# Designing a minibinder against a polysaccharide deacetylase

The target is a polysaccharide deacetylase family protein from Actinomycetes. The surface that the binder covers centers on a helix bearing alanines, larger aliphatic residues and charged side chains, bordered by loops and another helical segment.

Target sequence: MTGRGPEVVPGGAIDPVTTPVDHAEDSGEVSALTFDDGPSPNTTPALLDFLAEHDVKAVFCVIGRNVTAPGGAAILQRIVAEGHVLGNHSTSFADMGSWPASEVRADLIANLAIIREALGDVNQPVPFWRAPNGSWGATQRVAVELGMQPLAVVNTIDDWATQDVATLTSNLRAAMRPGEVVLLHDGGGDRAGTLAAVETVVMERLADGWGFAFPKGAGHRHP

Starting binder, 65 residues: MFTEEERKRIKFFLKILSLELGIDLSEEEMDRIVDEFDEKYKNSDEIEKDLANLYVKIAEEFLKR

This is the structural model for those sequences.
């Protein structure tokens, strides 16, 4: 950190770098599931129920507007209490790709504070950043300065474009390659198809002896 | 005009934000900041229904200081 501008309680990533991370901290038959756009009352609780039933942990990159909306804080509290890891996904899902760094910084700091307020913990780790629409711009550098590791956006199942269960199931099988981060969504619209695909393919992988891990840089801190 | 519940939430957000930035704010300073934002937005033509949007505006103003 150059020390320009106010210092913040950092997000807590381990050795963050501007290159987006695309692999889990473990190698081999393991996947890192990452969910954008939540918390969503219509999807996130059911997803959490499934993950808890099977002792699977994931990353949730949350939008501040959804955290402050009715019910959002309670879902966020569940995410943390059940052992998942947080990412910052902006306050409002604005496309920040062309924003000046100062505006990016204000948004990212505000969302850190929104998350921490909802959890009642100024020291809550938020080790990941994922840019809305994958529009990185200045956000990569600013996120690293704030102690957050950018998460890669390329290994998607296209669940933003369709909720056809057969298509999403096939795409998720293909995306769940050894050691790779997978981009999924638990908000931003109907996600019933995403949930169904996750339920199917995760069970298949567990039966095949796969594990689930966090992306590199998580800085995992469980009390 | 902010309700009492909204004022409590905004003050708690200010507390978290100030701790994130390593800045001490007294209760009186927090009340004054909340009053300033309440006054600033009381005649806004925009409907301020989204606390996250308000929090971004507060953070932007706070970081300018």
């Amino acid at each position: 950190m150059t020390g320009r501008g106010p210092e913040v309680v950092p997000g807590g990533a381990i050795d963050p770098v501007t290159t987006p991370v695309d692999h889990a901290e473990d190698s081999g038959e393991v996947s890192a599931l990452t969910f954008d756009d939540g918390p969503s009352p219509n999807t996130t609780p059911a997803l959490l129920d499934f993950l808890a039933e099977h002792d699977v942990k994931a990353v949730f990159c949350v939008i501040g507007r959804n955290v402050t909306a009715p019910g959002g804080a309670a879902i966020l509290q569940r995410i943390v209490a059940e052992g998942h890891v947080l990412g910052n996904h902006s306050t409002s899902f604005a496309d920040m790709g062309s924003w000046p760094a100062s505006e990016v910084r204000a948004d990212l700091i505000a969302n850190l504070a929104i998350i921490r307020e909802a959890l009642g913990d100024v020291n809550q780790p938020v080790p990941f950043w994922r840019a809305p629409n994958g529009s990185w711009g200045a956000t990569q550098r600013v996120a690293v300065e704030l102690g957050m590791q950018p998460l890669a956006v390329v290994n998607t199942i296209d669940d933003w474009a369709t909720q056809d269960v057969a298509t999403l199931t096939s795409n998720l099988r293909a995306a769940m390659r050894p050691g790779e981060v997978v981009l999924l969504h638990d908000g931003g619209g109907d996600r019933a198809g995403t949930l169904a695909a996750v339920e199917t393919v995760v069970m298949e992988r567990l039966a095949d002896g796969w594990g689930f891990a966090f992306p590199k840089g998580a800085g995992h801190r469980h009390p | 005009m902010f309700t009492e519940e909204e004022r409590k939430r905004i003050k708690f957000f200010l507390k978290i934000l100030s701790l994130e930035l390593g800045i001490d704010l007294s209760e009186e300073e927090m009340d004054r900041i909340v009053d300033e934002f309440d006054e600033k937005y009381k005649n806004s033509d925009e409907i301020e229904k989204d606390l996250a949007n308000l929090y971004v505006k507060i953070a932007e103003e706070f970081l300018k200081r």

All structures and binding effects here are computed predictions, and experiments might show something different.

The binder's helix 1 initially lies across target Ala113, Arg116 and Glu117, while helix 4 reaches from target Arg65 to Ala106. Each design makes substitutions in the baseline, the best binder so far, and is compared with it.

## 1. F13W and A59Y

With F13W and A59Y, the design is predicted to bind much more weakly. Binder Phe13 and Ala59 originally rest against target Ala113 and Ala110, respectively. Larger side chains may crowd this helix, but the variant cannot be placed reliably on the target.

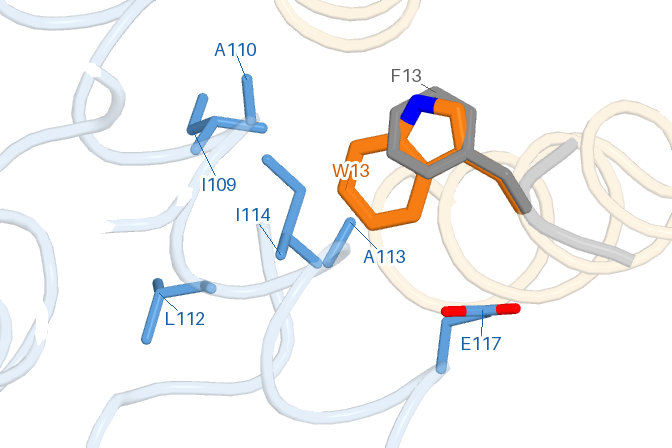
F13W overlaid on the baseline complex, with the old side chain gray, the new one orange and target residues, including Ala113 and Ile114, blue. The close-ups each come from a single predicted structure, whose polar contacts are dashed; some don't hold up in repeat predictions, and the text doesn't count them.

## 2. F13Y and Y55S

Predicted affinity falls sharply with F13Y and Y55S. One adds a hydroxyl near target Ala113, and the other removes a ring that covers target Thr68 and Ile114. Both could weaken nonpolar packing, although the new arrangement is uncertain.

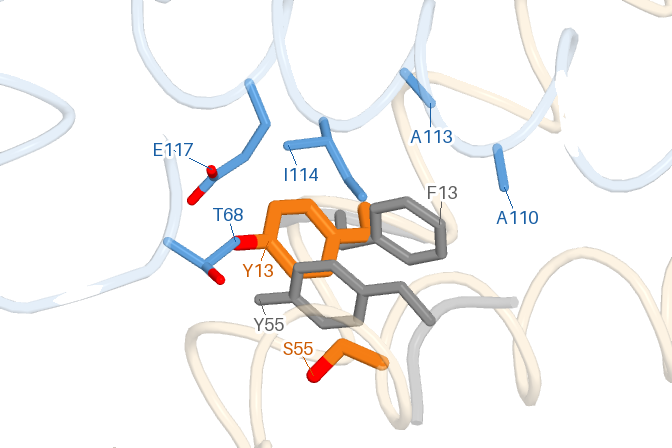
F13Y and Y55S overlaid on the baseline complex near target Thr68, Ala113 and Ile114.

## 3. F13I and D50N

The predicted effect of F13I with D50N is negative. Binder Ile13 still meets target Ala113. In the loop before helix 4, neutral Asn50 touches target Arg65 but loses aspartate's salt bridge. Binder Glu20 also loses hydrogen bonds, and new contacts from binder Arg9 and Phe12 apparently do not compensate.

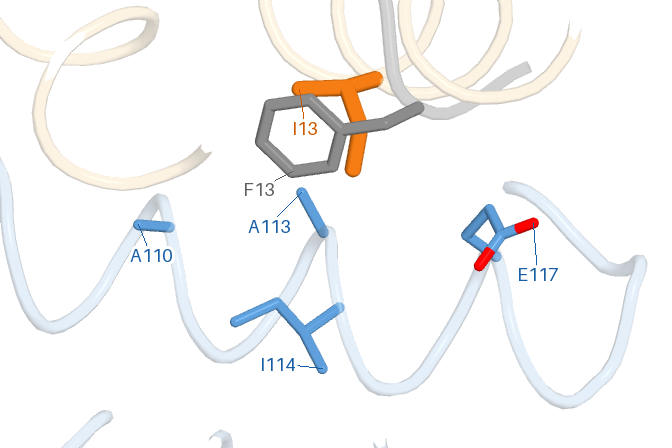
F13I beside target Ala110, Ala113 and Ile114.

## 4. L19E and L21M

Together, L19E and L21M are computed to be strongly unfavorable. Binder Leu19 sits against target Val122, which Glu19 hardly reaches, while position 21 only grazes target Val8 before and after. A carboxylate probably suits the valine poorly, and neighboring binder Glu20 again loses hydrogen bonds.

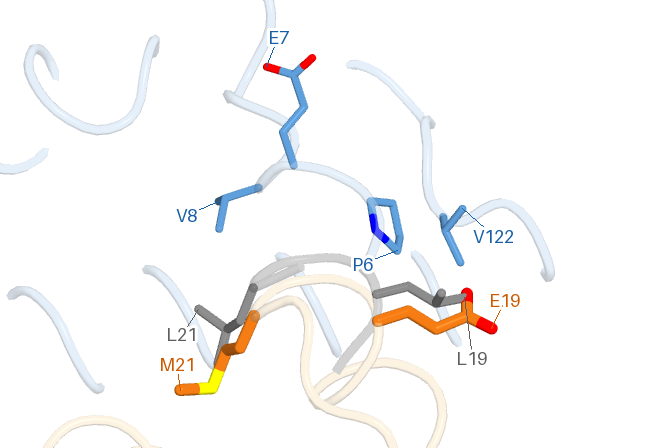
L19E and L21M with target Pro6, Glu7, Val8 and Val122.

## 5. I16R and E60Y

I16R and E60Y are predicted to destabilize the complex greatly. Binder Ile16 nestles among target Ala113, Arg116 and Glu117, whereas binder Glu60 just brushes target Ala106. A long, positive side chain beside the target's arginine may be costly, but no dependable structure supports that explanation.

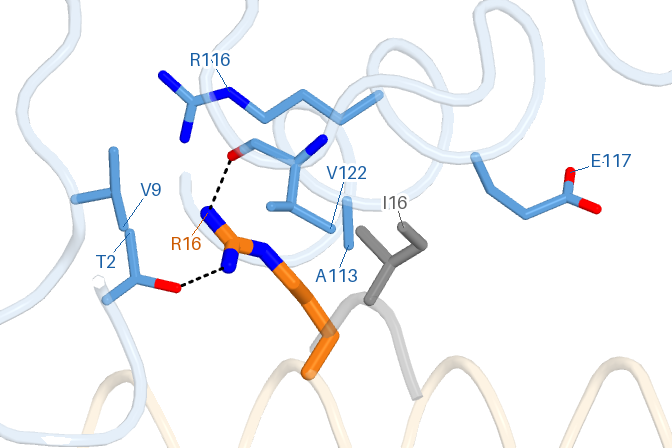
I16R near target Ala113, Arg116 and Glu117.

## 6. L21I and E60K

Predicted affinity rises sharply with L21I and E60K, and this design becomes the baseline. The charge reversal on helix 4 lets Lys60 form a salt bridge with target Glu103, which glutamate would tend to repel. Binder Ile21 stays peripheral, adding faint contact with target Pro6 and Ile109. The bridge is a plausible contributor, but neither substitution is tested alone.

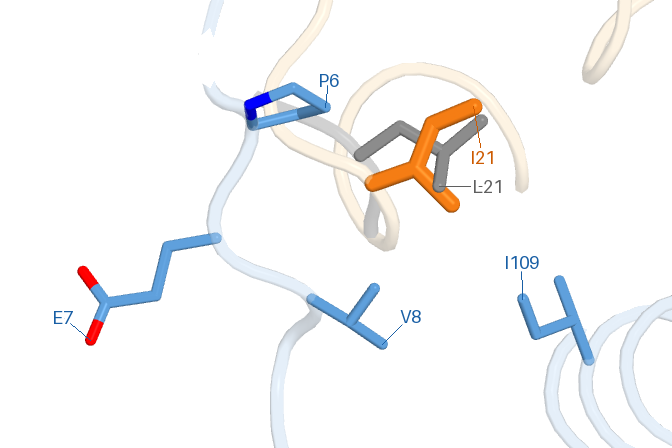
L21I beside target Pro6, Glu7, Val8 and Ile109.

## 7. I23A and L51S

Adding I23A and L51S has a strongly negative predicted effect. Binder loop residue 23 loses its slight contact with target Met1. Ser51 on helix 4 still meets target Thr68, though it presumably buries less surface than leucine. Binder Glu20 also loses contact with target Leu112.

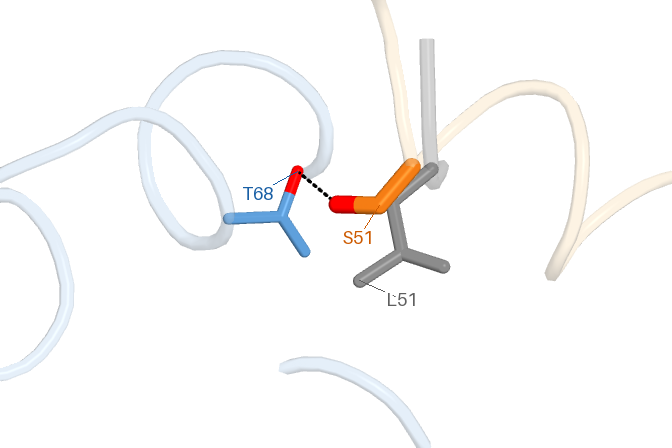
L51S next to target Thr68.

## 8. R9L and I23W

The design carrying R9L and I23W is predicted to bind far more weakly. In the baseline, binder Arg9 only skims target Thr68 and Glu117, and Ile23 is similarly marginal. These light contacts do not explain the loss, and the variant's placement is unresolved.

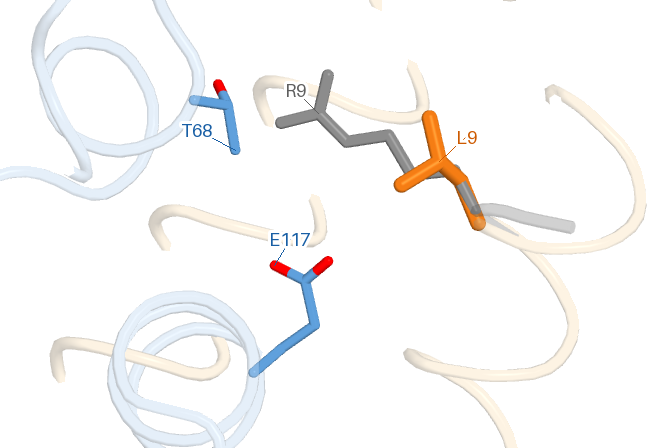
R9L overlaid on the baseline complex near target Thr68 and Glu117.

## 9. F12N and E20W

F12N with E20W is computed to be highly unfavorable. Binder Asn12 keeps contact with target Glu117. Trp20 gives up the salt bridge to target Arg116 and spreads over target Val8, Val9 and Ile109. Meanwhile, binder Phe13 and Leu17 lose contact with target Ile114 and Ala113, respectively, suggesting that the bulky ring props helix 1 away.

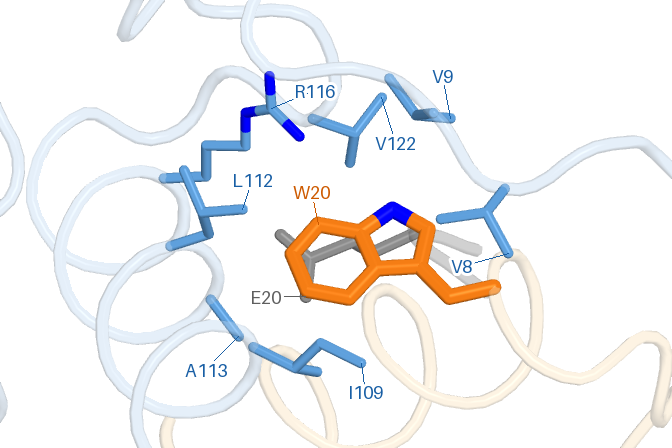
E20W among target Val8, Val9, Ile109 and Arg116.

## 10. L17F and N53D

With L17F and N53D, predicted affinity falls steeply. Binder Phe17 reaches target Ile109 as well as Ala113, while Asp53 remains at the fringe of target Arg65. Helix 4 loses contacts at Ala59, Lys60 and Leu63, perhaps because the added ring displaces it.

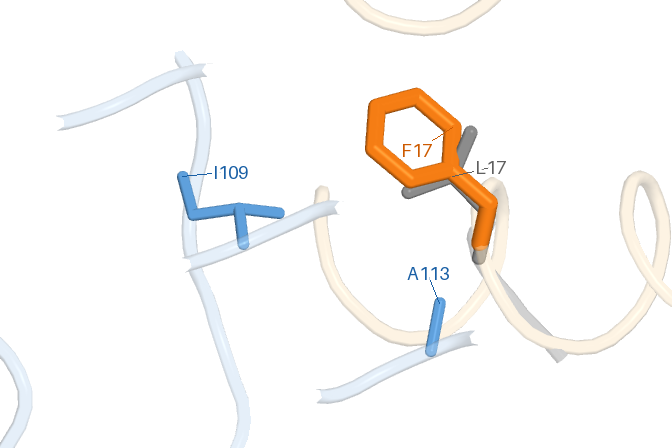
L17F beside target Ile109 and Ala113.

## 11. R9S and A52Q

R9S and A52Q are predicted to destabilize the complex severely. Serine removes a positive charge near target Glu117, and glutamine may not fit where binder Ala52 meets target Arg65. Without a reliable model of the complex, both explanations are tentative.

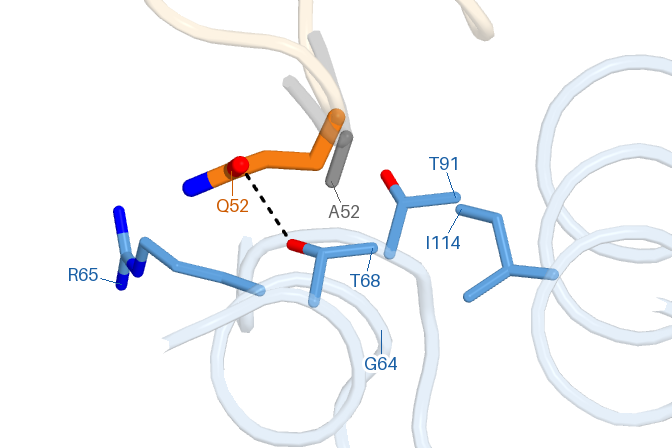
A52Q near target Gly64, Arg65 and Thr68.

## 12. T3S and E20I

With T3S and E20I, the design is predicted to bind more tightly, and both join the baseline. Binder position 3 has no lasting target contact, so position 20 is the likelier cause. Ile20 gives up glutamate's hydrogen bonds and its bridge to target Arg116, and lies against target Ile109, Leu112 and Ala113. Stripping water from a charged group is costly, so a compact hydrocarbon may suit this patch better.

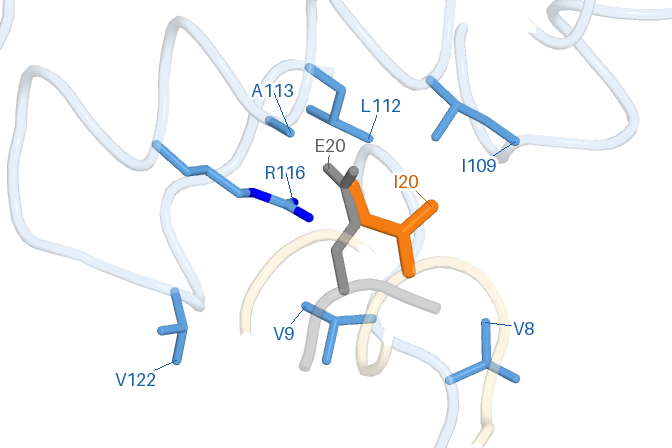
E20I among target Ile109, Leu112, Ala113 and Arg116.

## 13. L19K and L51M

The predicted effect of L19K and L51M is negative. Binder Lys19 keeps the backbone hydrogen bond to target Val9 but loses leucine's contact with target Pro6. Binder Met51 still touches target Thr68. Reduced packing or the greater flexibility of both side chains could be responsible.

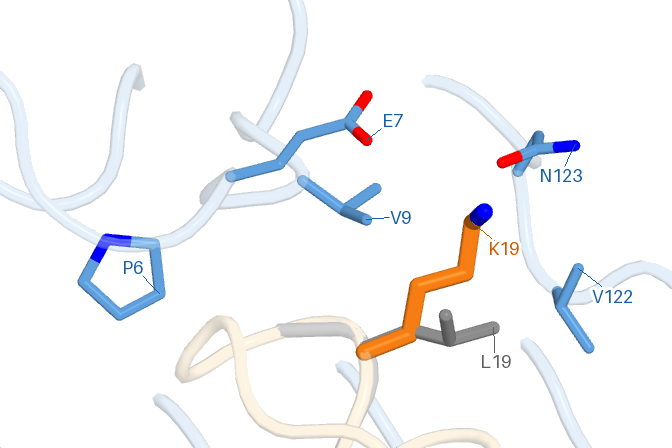
L19K with target Pro6, Val9 and Val122.

## 14. I20Y and E46D

Predicted affinity falls markedly with I20Y and E46D. Binder position 46, on helix 3, makes no persistent target contact. Tyr20 gains hydrogen bonds to target Val9 and Arg116 but leaves Ala113. Binder Phe13 and Leu17 lose the same contacts as with Trp20, again suggesting excess bulk.

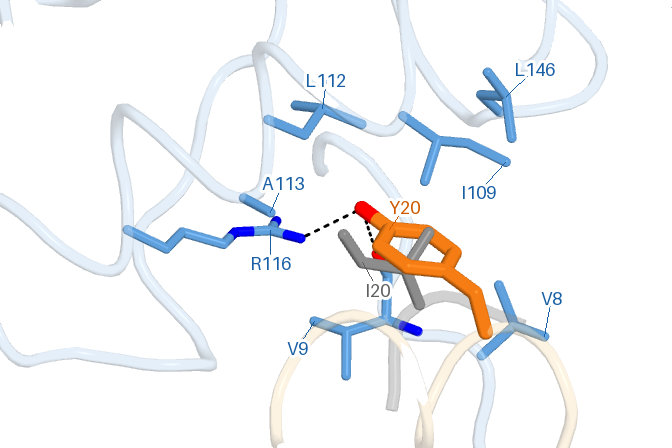
I20Y near target Val9, Leu112 and Arg116.

## 15. I20Y and I21L

Pairing I20Y with the reversion I21L is also computed to be strongly unfavorable. Binder Tyr20 hydrogen bonds to target Arg116, and Leu21 scarcely reaches target Pro6. Binder Phe12, Phe13 and Leu17 all lose contacts, strengthening the inference that a ring at position 20 unseats helix 1.

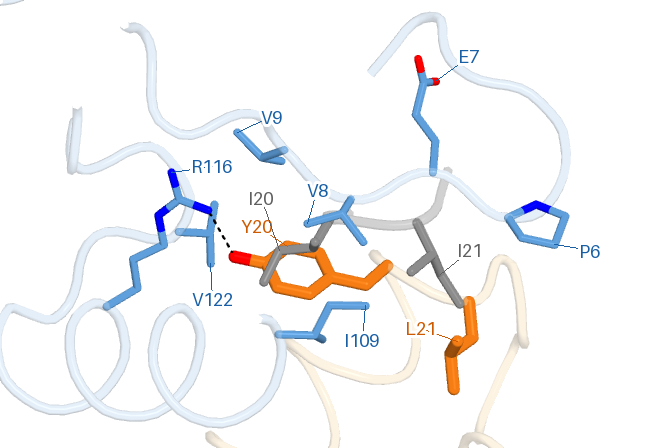
I20Y and I21L with target Pro6, Val8, Ile109 and Arg116.

## 16. I16V and L51F

I16V and L51F give a design predicted to bind much more weakly. Binder Val16, a carbon smaller than isoleucine, retains target Ala113 and Arg116 but no longer reaches Glu117 or Val122. Binder Phe51 stays against target Thr68. The lost reach may matter, though the ring could also contribute.

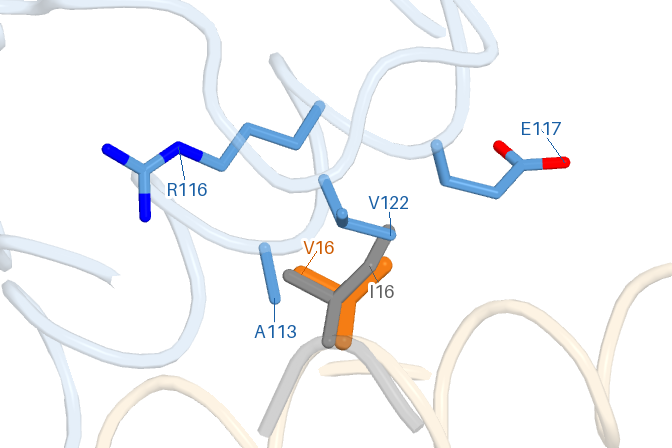
I16V beside target Ala113, Arg116, Glu117 and Val122.

## 17. L19H and D50E

L19H and D50E are predicted to destabilize the complex substantially. Binder His19 loses leucine's hold on target Pro6, Val9 and Val122. Glu50 keeps its charge but not the bridge to target Arg65. The binder shifts, also breaking contacts at its Leu51 and Lys60, so the cause is hard to localize.

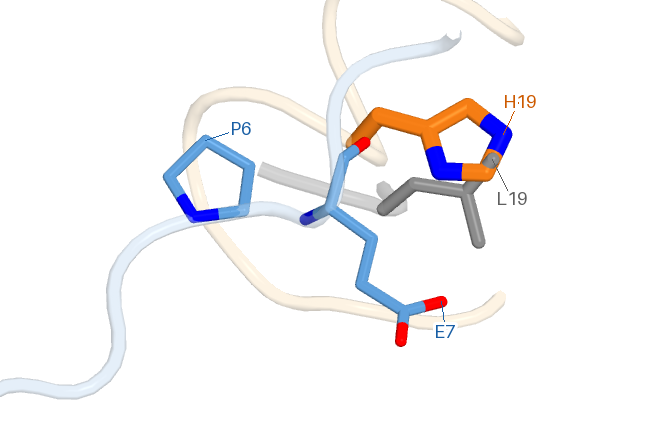
L19H near target Pro6 and Glu7, with the baseline binder overlaid on the new arrangement.

## What the predictions favor

Design 12 is the best overall. It carries T3S, E20I, L21I and E60K, and is predicted to bind much more tightly than the starting binder, with a confidently modelled interface.

Final sequence: MFSEEERKRIKFFLKILSLIIGIDLSEEEMDRIVDEFDEKYKNSDEIEKDLANLYVKIAKEFLKR

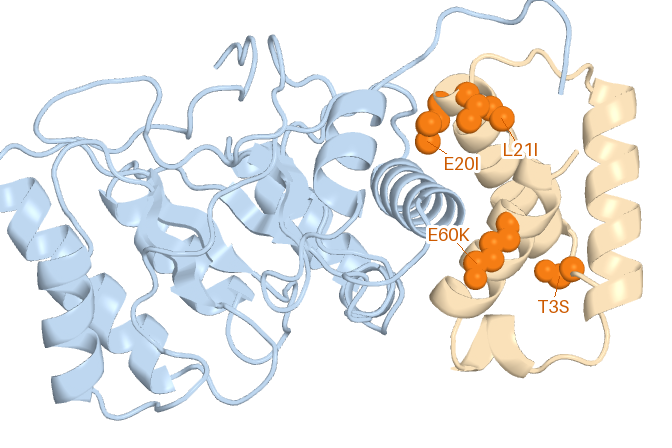
The final complex, with the target pale blue, the binder pale orange and the substituted side chains as orange spheres.

The predictions favor a nonpolar face on binder helix 1. Phe12, Phe13, Ile16 and Leu17 cover the region around target Ala113 and Glu117, while compact Ile20 meets target Ile109 and Leu112. Binder Leu19 engages the target's loops at Pro6, Val9 and Val122.

On helix 4, the favored binder keeps small alanines at 52 and 59, Leu51 against target Thr68, and Tyr55 against target Ile114. Complementary charges border this core, with binder Arg9, Asp50 and Lys60 pairing with target Glu117, Arg65 and Glu103, respectively.

Because the substitutions come in pairs, preferences at single positions remain inferences. The predictions argue against aromatic rings at binder positions 17 and 20, charged or polar residues at 16 and 19, shortening Ile16, and enlarging the interface alanines.